# Reshaping a minibinder against a UPF0127 protein

A tryptophan, the largest of all side chains, sits in a loop at the binding site of our target, the UPF0127 protein H5T37_02485 from Methanobacteriales. Around it lie several phenylalanines, an isoleucine and some positively charged residues. Our binder has 85 residues and four helices.

Target sequence: MTILKVLNKTRNECLGNVKIADTFISRFKGLMFKKDIKEGLLLKMPEGRGRGGSSIHMFFMRISLDVIFLDAEKRVVDLATLKPWQVYIPNKPAKYIIELPQGSIADSGTRIGDIIEFYK

Starting binder: LEKKFKELMTEFVKILTPDISPKEAERWVKHLLAFIFGEIKETKEALKELAKFIKERKEAYEKLSEKEIEKLAKEMNKLLEEEKQ

Folding the sequences together gives this model.
């Protein structure tokens, strides 16, 4: 299982650790059924996905998540805090989607336009 | 893999809604797939059905026991393992 560290490079703030979801089932399952999480999730989206194809569902979730949508240059294009069973369509297409514990966006000060970095 | 995913989603719907008709369950799975693939229909009726379904399934899910949730998780993990092969 590959785990990456997530840094808000613009603000020099750590966002935590994530596991990678880069297959259809892994992206759909996400963090379903969990009552608590240690690592967040990095969803790598397939090529050619527009706004709708970058949508997030919270089906079968048991906790709220902070969600960061990134373009191909890893720039933040949208942000949301989502509750279980919500669906969300980002304002712009996303190449990467980061799911983190609720509060992570506020605690890091992450804003639209910030640059995010992933590393081992 | 798509066929097995559809079958699993139908099973989850039946667990959450034991009295659901096969036709209604199939409709939910169809809407789920359209959402996942970014093929969201613009019809007002389809959007209303999705919203109603979400509300009812959320309520049913929140009433499940820990054992029942573990069953759902186990079935999803089986499908994930099959994807890796």
């Amino acid at each position: 299982m590959t785990i990456l560290k997530v840094l808000n490079k613009t603000r020099n703030e750590c966002l935590g650790n994530v596991k990678i979801a880069d297959t259809f089932i892994s992206r759909f399952k996400g963090l379903m059924f969990k009552k608590d999480i240690k690592e967040g999730l990095l969803l790598k989206m397939p090529e050619g996905r527009g706004r709708g194809g970058s949508s997030i569902h919270m089906f079968f979730m048991r906790i709220s998540l902070d969600v960061i949508f990134l373009d191909a240059e890893k720039r933040v294009v949208d942000l949301a805090t989502l509750k279980p069973w919500q669906v969300y369509i980002p304002n712009k297409p996303a190449k990467y989607i980061i799911e983190l514990p609720q509060g992570s966006i506020a605690d890091s000060g992450t804003r639209i336009g910030d640059i995010i970095e992933f590393y081992k | 893999l798509e066929k097995k995913f559809k079958e699993l989603m139908t099973e989850f719907v039946k667990i959450l809604t034991p009295d659901i008709s096969p036709k209604e369950a199939e409709r939910w799975v169809k809407h789920l797939l359209a959402f996942i693939f970014g093929e969201i229909k613009e019809t007002k009726e389809a959007l209303k059905e999705l919203a109603k379904f979400i509300k009812e399934r959320k309520e049913a899910y929140e009433k499940l026991s820990e054992k029942e949730i573990e069953k759902l998780a186990k079935e999803m993990n089986k499908l994930l393992e099959e994807e890796k092969q």

Every structure and verdict here is computed, not measured in a laboratory. Mutations are always in the binder, and each mutant is compared with the parent sequence, the best design so far.

## Leu16→Phe and Glu66→Asp

What's the verdict on Leu16→Phe with Glu66→Asp?

Prediction: Unfavourable, with much weaker binding. In the parent sequence, Leu16 rests against target Phe60, and Glu66 forms salt bridges with target Lys35 and Arg62. One side chain grows and the other shortens, but the mutant has no reliable modelled placement to show which matters.

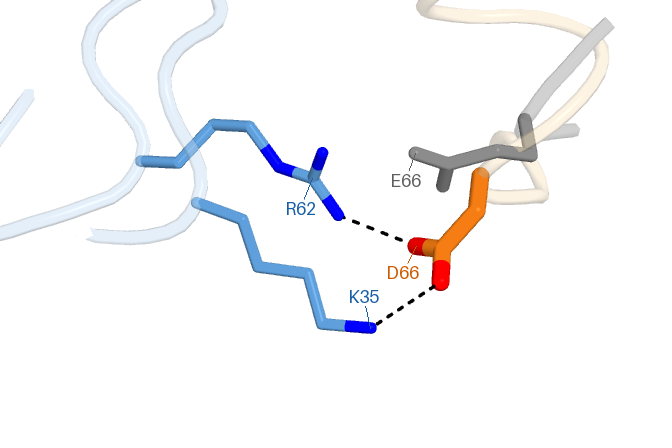
Glu66→Asp beside target Lys35 and Arg62, with the old side chain gray, the new one orange and target residues blue. These views use one predicted model apiece and draw its polar contacts as dashes; some don't hold up in repeat predictions, and the text doesn't count them.

## Ile69→Glu and Leu79→Ile

Does binding get worse or better with Ile69→Glu and Leu79→Ile?

Prediction: Much worse, most likely. Ile69 lies against target Phe33 and Arg62, and Leu79 against target Ile25. A charge beside Phe33 may be costly, though the mutant's position is too uncertain to check.

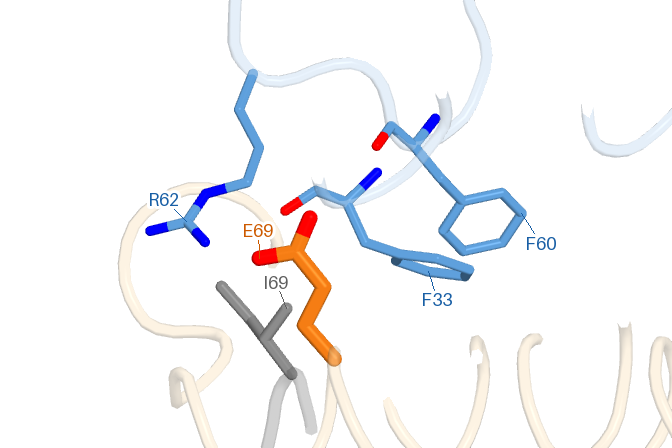
Ile69→Glu, overlaid on the parent's pose, with target Phe33, Phe60 and Arg62.

## Leu72→Ala and Ala73→Val

Do Leu72→Ala and Ala73→Val do anything to binding at all?

Prediction: Yes, they weaken it greatly. Both original residues meet target Phe33, and Leu72 also reaches Phe60. No dependable complex emerges; perhaps bulk added at 73 cannot replace bulk removed at 72.

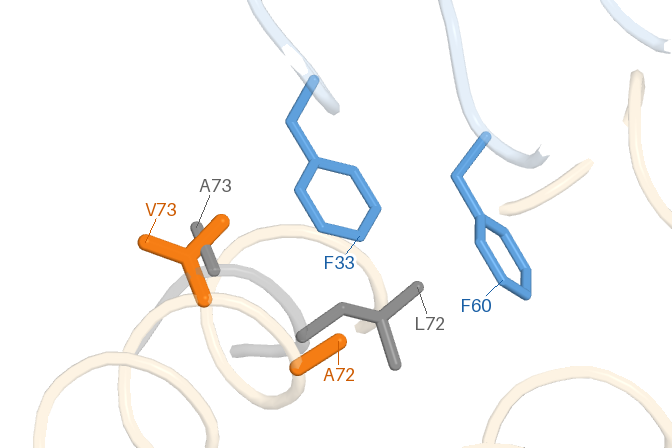
Leu72→Ala and Ala73→Val with target Phe33 and Phe60.

## Phe37→Leu and Lys58→Tyr

How do we judge Phe37→Leu with Lys58→Tyr?

Prediction: Strongly unfavourable for binding. Phe37 normally meets target Phe24, while Lys58 lies along target Trp85. The mutant trades away an aromatic ring and a flexible, positive chain, and its docking is unresolved.

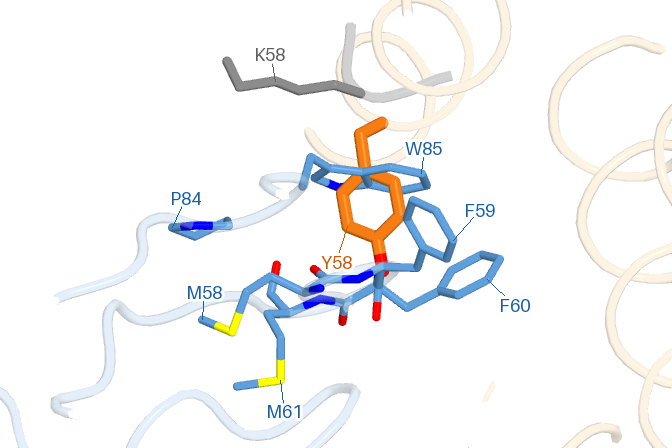
Lys58→Tyr, overlaid on the parent's pose, with target Phe59, Phe60 and Trp85.

## Glu66→Pro and Leu79→Ile

Is binding worse or better with Glu66→Pro and Leu79→Ile?

Prediction: Far worse, most likely. These positions contact target Lys35 and Arg62, and target Ile25, respectively. Proline lacks a backbone NH and might disturb helix 4, but we have no trustworthy structure to confirm it.

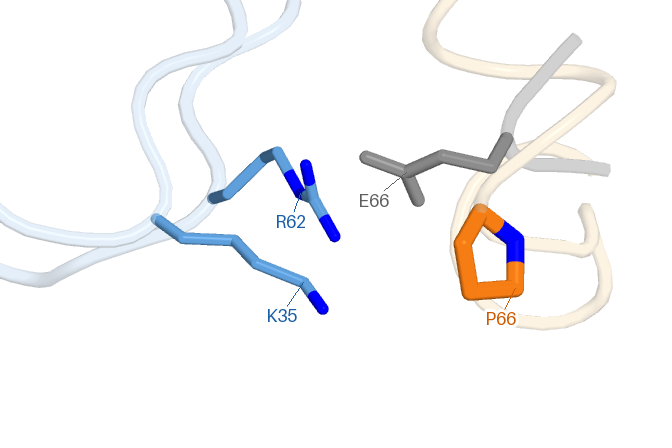
Glu66→Pro with target Lys35 and Arg62.

## Leu72→Val and Ala73→Asn

Do Leu72→Val and Ala73→Asn affect binding?

Prediction: Yes, they weaken it sharply. Asn73 stays against target Phe33 and adds a hydrogen bond to target Lys29. The shorter Val72, however, only grazes Phe33 and misses Phe60. One new polar contact apparently cannot repay the lost hydrophobic packing.

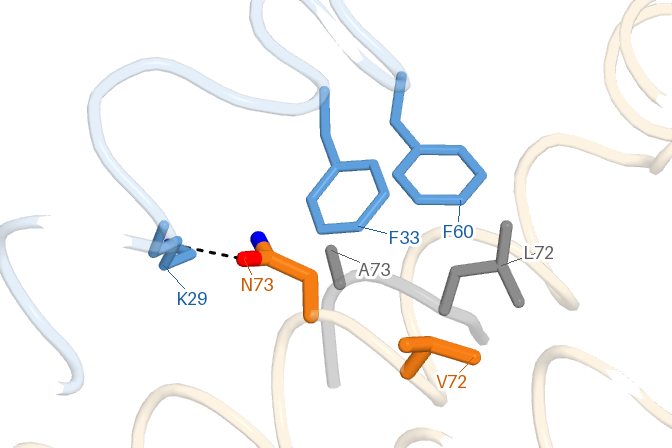
Leu72→Val and Ala73→Asn with target Lys29, Phe33 and Phe60.

## Arg57→Gly and Ile69→Leu

What's the verdict on Arg57→Gly with Ile69→Leu?

Prediction: Very unfavourable for binding. Glycine removes the side chain lying on target Trp85 and may loosen helix 3. Leucine changes the branching beside target Phe33 and Arg62. Without a credible bound arrangement, we cannot divide the blame.

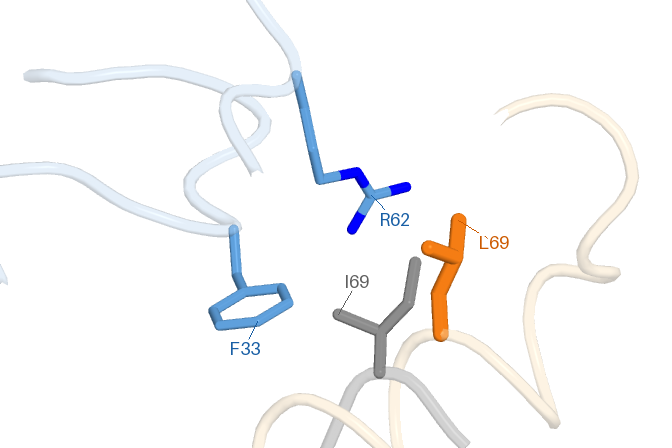
Ile69→Leu with target Phe33 and Arg62.

## Leu16→Val and Ala73→Ser

Can you tell me whether binding gets worse or better with Leu16→Val and Ala73→Ser?

Prediction: Much worse, most likely. Ser73 still meets target Phe33, but Val16 loses leucine's hold on target Phe60, plausibly because it is too short. Elsewhere, binder Arg57 leaves target Trp85.

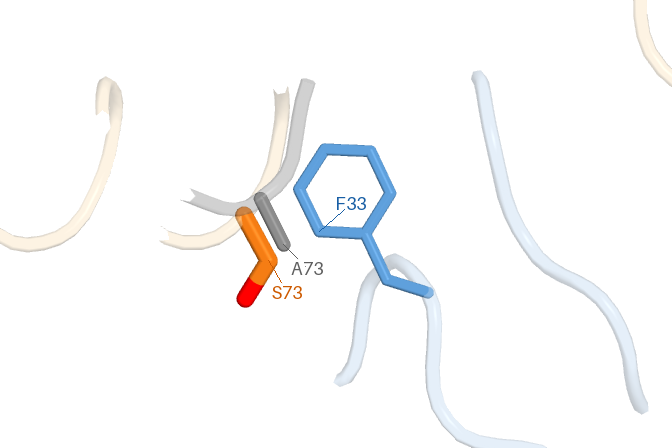
Ala73→Ser with target Phe33.

## Gly38→Lys and Glu66→Asp

Do Gly38→Lys and Glu66→Asp change binding at all?

Prediction: Yes, they weaken it greatly. Gly38, in a binder loop, brushes target Gly52 and Gly53, where lysine may not fit. Asp66 shortens the partner of target Lys35 and Arg62. The mutant's contacts cannot be reliably assigned.

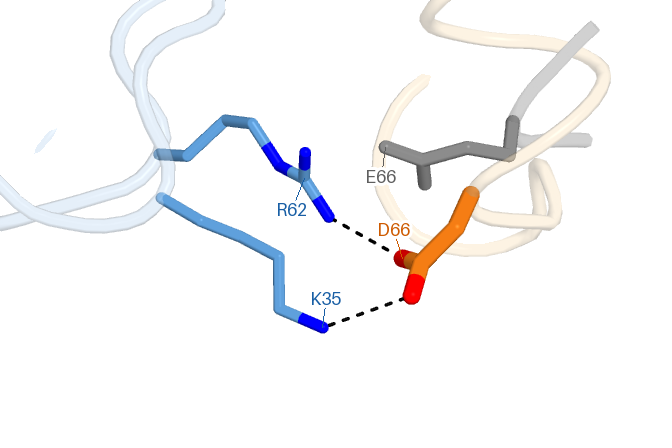
Glu66→Asp with target Lys35 and Arg62.

## Leu32→Phe and Leu79→Ile

What do we make of Leu32→Phe with Leu79→Ile?

Prediction: Unfavourable, with far weaker binding. Leu32 touches target Phe28 and Phe59, and a third ring might crowd them. Position 79 changes shape beside target Ile25. The placement is again uncertain, so crowding remains a guess.

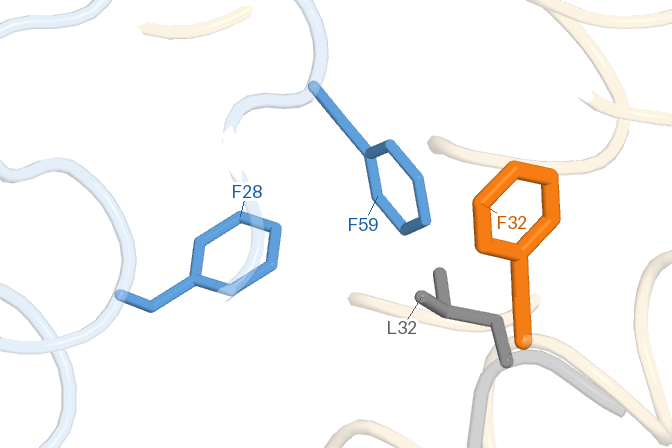
Leu32→Phe with target Phe28 and Phe59.

## Phe5→Val and Phe35→Gln

Is binding worse or better with Phe5→Val and Phe35→Gln?

Prediction: Far worse, most likely. Phe5 covers target Phe24, Ile25 and Phe28; Phe35 covers target Ser55, Ile56, His57 and Val87. No convincing complex forms, presumably because a small side chain and a polar one cannot replace two broad rings.

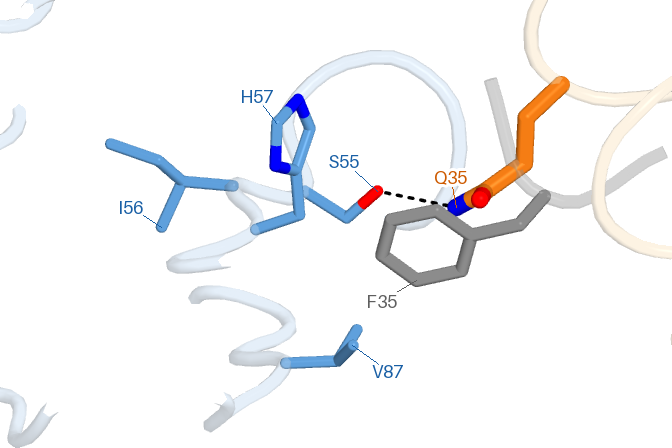
Phe35→Gln with target Ser55, Ile56, His57 and Val87.

## Met9→Ala and Leu32→Met

Do Met9→Ala and Leu32→Met do anything to binding?

Prediction: Yes, they weaken it severely. Both original residues press on target Phe28, and Leu32 also on Phe59. Shortening one and reshaping the other may leave Phe28 poorly covered, although the mutant's geometry is unsettled.

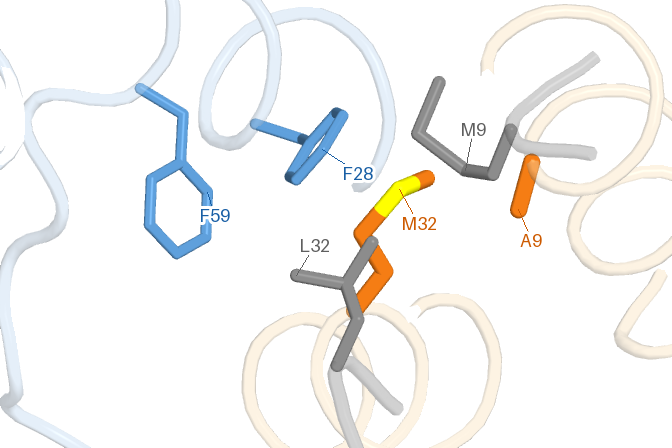
Met9→Ala and Leu32→Met with target Phe28 and Phe59.

## Asn77→Asp and Glu83→Asp

What's the verdict on Asn77→Asp with Glu83→Asp?

Prediction: Unfavourable, with weaker binding. Asp77 turns a hydrogen bond with target Lys29 into a salt bridge. Asp83 keeps hydrogen bonds to target Thr23 and the Ile25 backbone, but loses the one to the Phe24 backbone. Glutamate's extra reach seems useful at the start of this target helix.

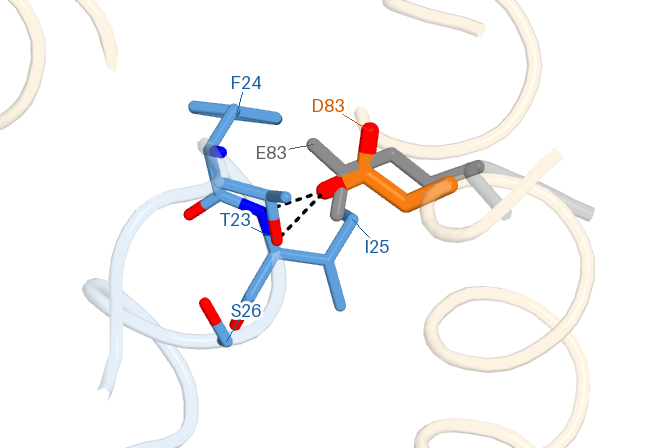
Glu83→Asp with target Thr23, Phe24, Ile25 and Ser26.

## Lys58→Glu and Glu83→Asp

Does binding get worse or better with Lys58→Glu and Glu83→Asp?

Prediction: Much worse, most likely, with no well-defined complex. Position 83 is again shortened near target Thr23. The steeper decline hints that a negative charge suits the electron-rich ring of target Trp85 poorly, but Glu58 is never tested alone.

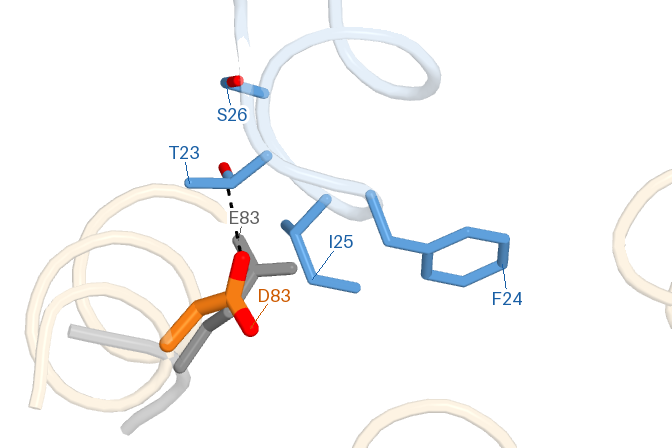
Glu83→Asp with target Thr23, Phe24, Ile25 and Ser26.

## Ile36→Leu and Lys58→Arg

Do Ile36→Leu and Lys58→Arg affect binding at all?

Prediction: Yes, they strengthen it. The partners are unchanged: target Phe24 and Phe28 for Leu36, target Trp85 for Arg58. Leucine generally suits helices better, and arginine's flat, positive tip can stack on tryptophan, so either could help. Binder Ile40 and Lys44 also gain contact with target Ile89. This mutant becomes the parent sequence.

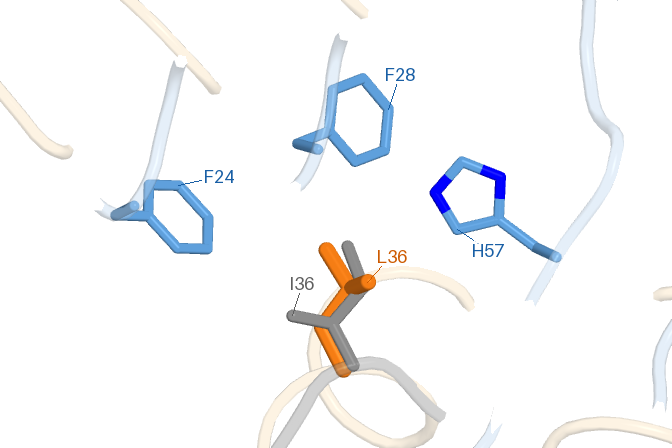
Ile36→Leu with target Phe24, Phe28 and His57.

## Arg57→Met and Leu80→Asp

How do we judge Arg57→Met with Leu80→Asp?

Prediction: Favourable, as binding improves. Where Arg57 touches only target Trp85, Met57 also reaches Phe59 and Phe60, fitting a flexible, nonpolar chain among three rings. Asp80 keeps leucine's contacts with target Ile25 and Ser26 and adds a salt bridge to Lys29. Either may contribute, and both enter the parent sequence.

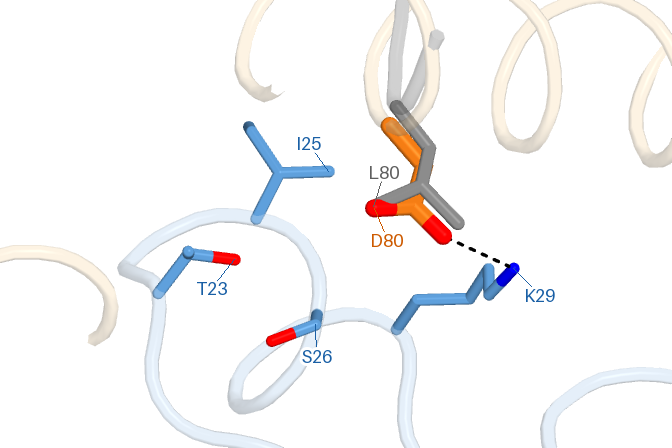
Leu80→Asp with target Thr23, Ile25, Ser26 and Lys29.

## Glu66→Lys and Leu79→Ile

Is binding worse or better with Glu66→Lys and Leu79→Ile?

Prediction: Better, most likely. Lys66 gives up the salt bridges to target Lys35 and Arg62 and finds no lasting partner, so those bridges appear dispensable here. Ile79 settles against target Ile25, which Leu79 only skims in the current parent. Yet Ile79 also appears in three much poorer mutants, so its value may depend on context. Both mutations carry forward.

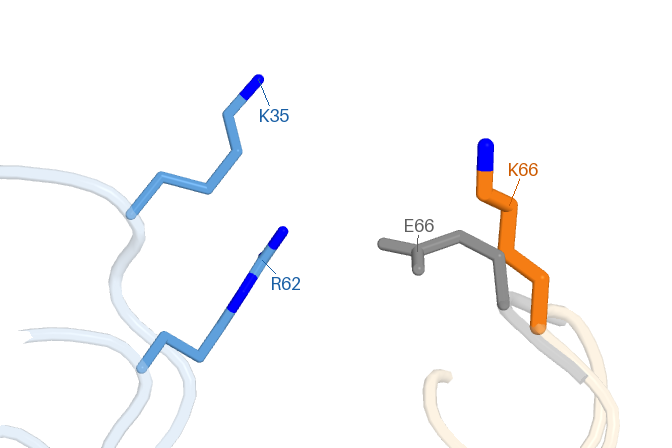
Glu66→Lys with target Lys35 and Arg62.

## Leu16→Met and Ile54→Tyr

Do Leu16→Met and Ile54→Tyr change binding?

Prediction: Yes, they weaken it greatly. Met16 still meets target Phe60. Tyr54 keeps isoleucine's contacts with target Phe59 and Val87 and adds hydrogen bonds to the backbone of Trp85 and Gln86. Meanwhile, binder Met9 loses target Phe28, and binder Leu32 loses target Phe59. The larger ring may displace central packing, though the contacts do not fully explain the drop. The parent sequence stays.

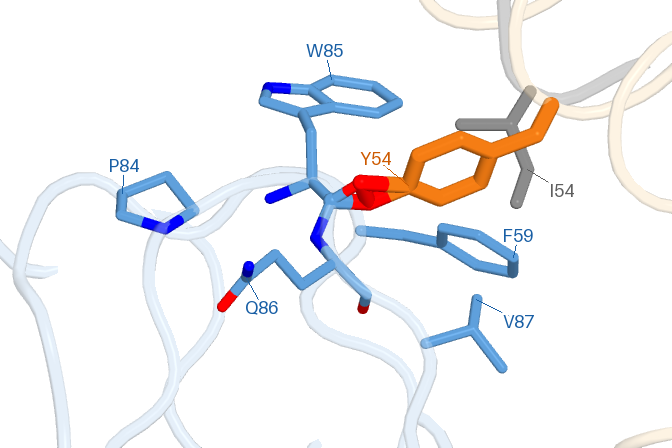
Ile54→Tyr with target Phe59, Trp85, Gln86 and Val87.

## Leu32→Ala and Glu83→Ser

What's the verdict on Leu32→Ala with Glu83→Ser?

Prediction: Unfavourable, with weaker binding. Ala32 touches target Phe28 but no longer Phe59. Ser83 still touches target Ile25, but loses the hydrogen bonds to Thr23 and the backbone of Phe24 and Ile25. Both replacements seem too short, and neither is kept.

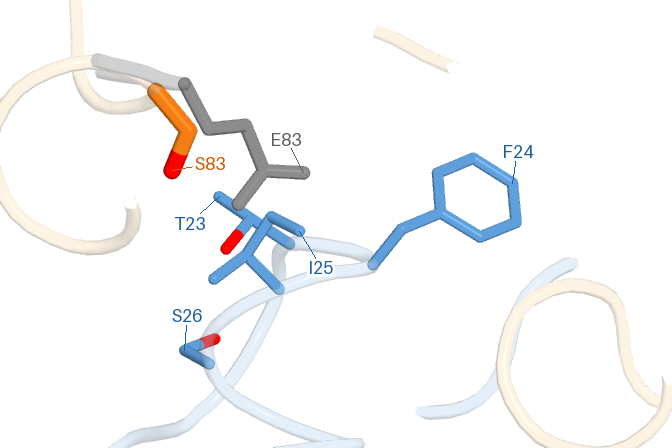
Glu83→Ser with target Thr23, Phe24, Ile25 and Ser26.

## What this target wants

The best design carries Ile36→Leu, Arg57→Met, Lys58→Arg, Glu66→Lys, Leu79→Ile and Leu80→Asp. It is predicted to bind far better than the starting binder, with a confidently modelled interface.

Final binder: LEKKFKELMTEFVKILTPDISPKEAERWVKHLLAFLFGEIKETKEALKELAKFIKEMREAYEKLSKKEIEKLAKEMNKIDEEEKQ

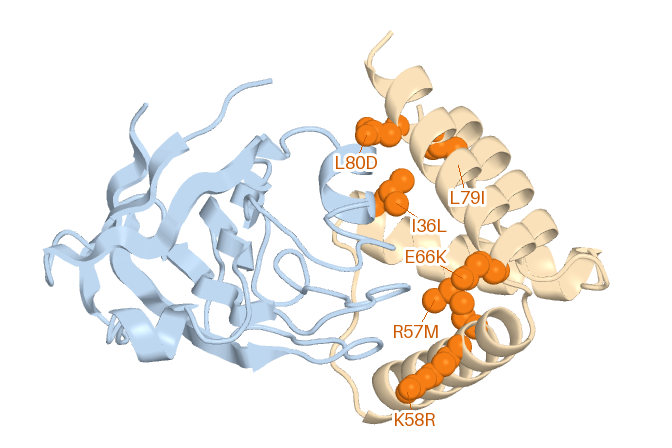
The final complex, with the target pale blue, the binder pale orange and the side chains that differ from the start as orange spheres.

The predictions favor well-fitted hydrophobic side chains over the target's rings. Binder Phe5, Met9, Leu32, Phe35, Leu36, Phe37, Met76 and Ile79 cover target Phe24, Ile25 and Phe28. Binder Phe12, Leu16, Leu72 and the small Ala73 cover target Phe33 and Phe60. Around target Phe59 and Trp85, the favored set is Ile54, nonpolar Met57, positive Arg58 and aromatic Tyr61.

At the edge, the predictions favor a full-length glutamate at binder position 83 for the start of the target helix, and Asn77 and Asp80 for target Lys29. Position 66 appears not to need an acid.

They disfavor replacing the leucines at binder positions 16, 32 and 72, shortening Glu83, stripping away aromatic rings, or adding bulk at 54. Since mutations always come in pairs, these preferences remain inferences, but an extra hydrogen bond does not appear to make up for disturbed hydrophobic packing.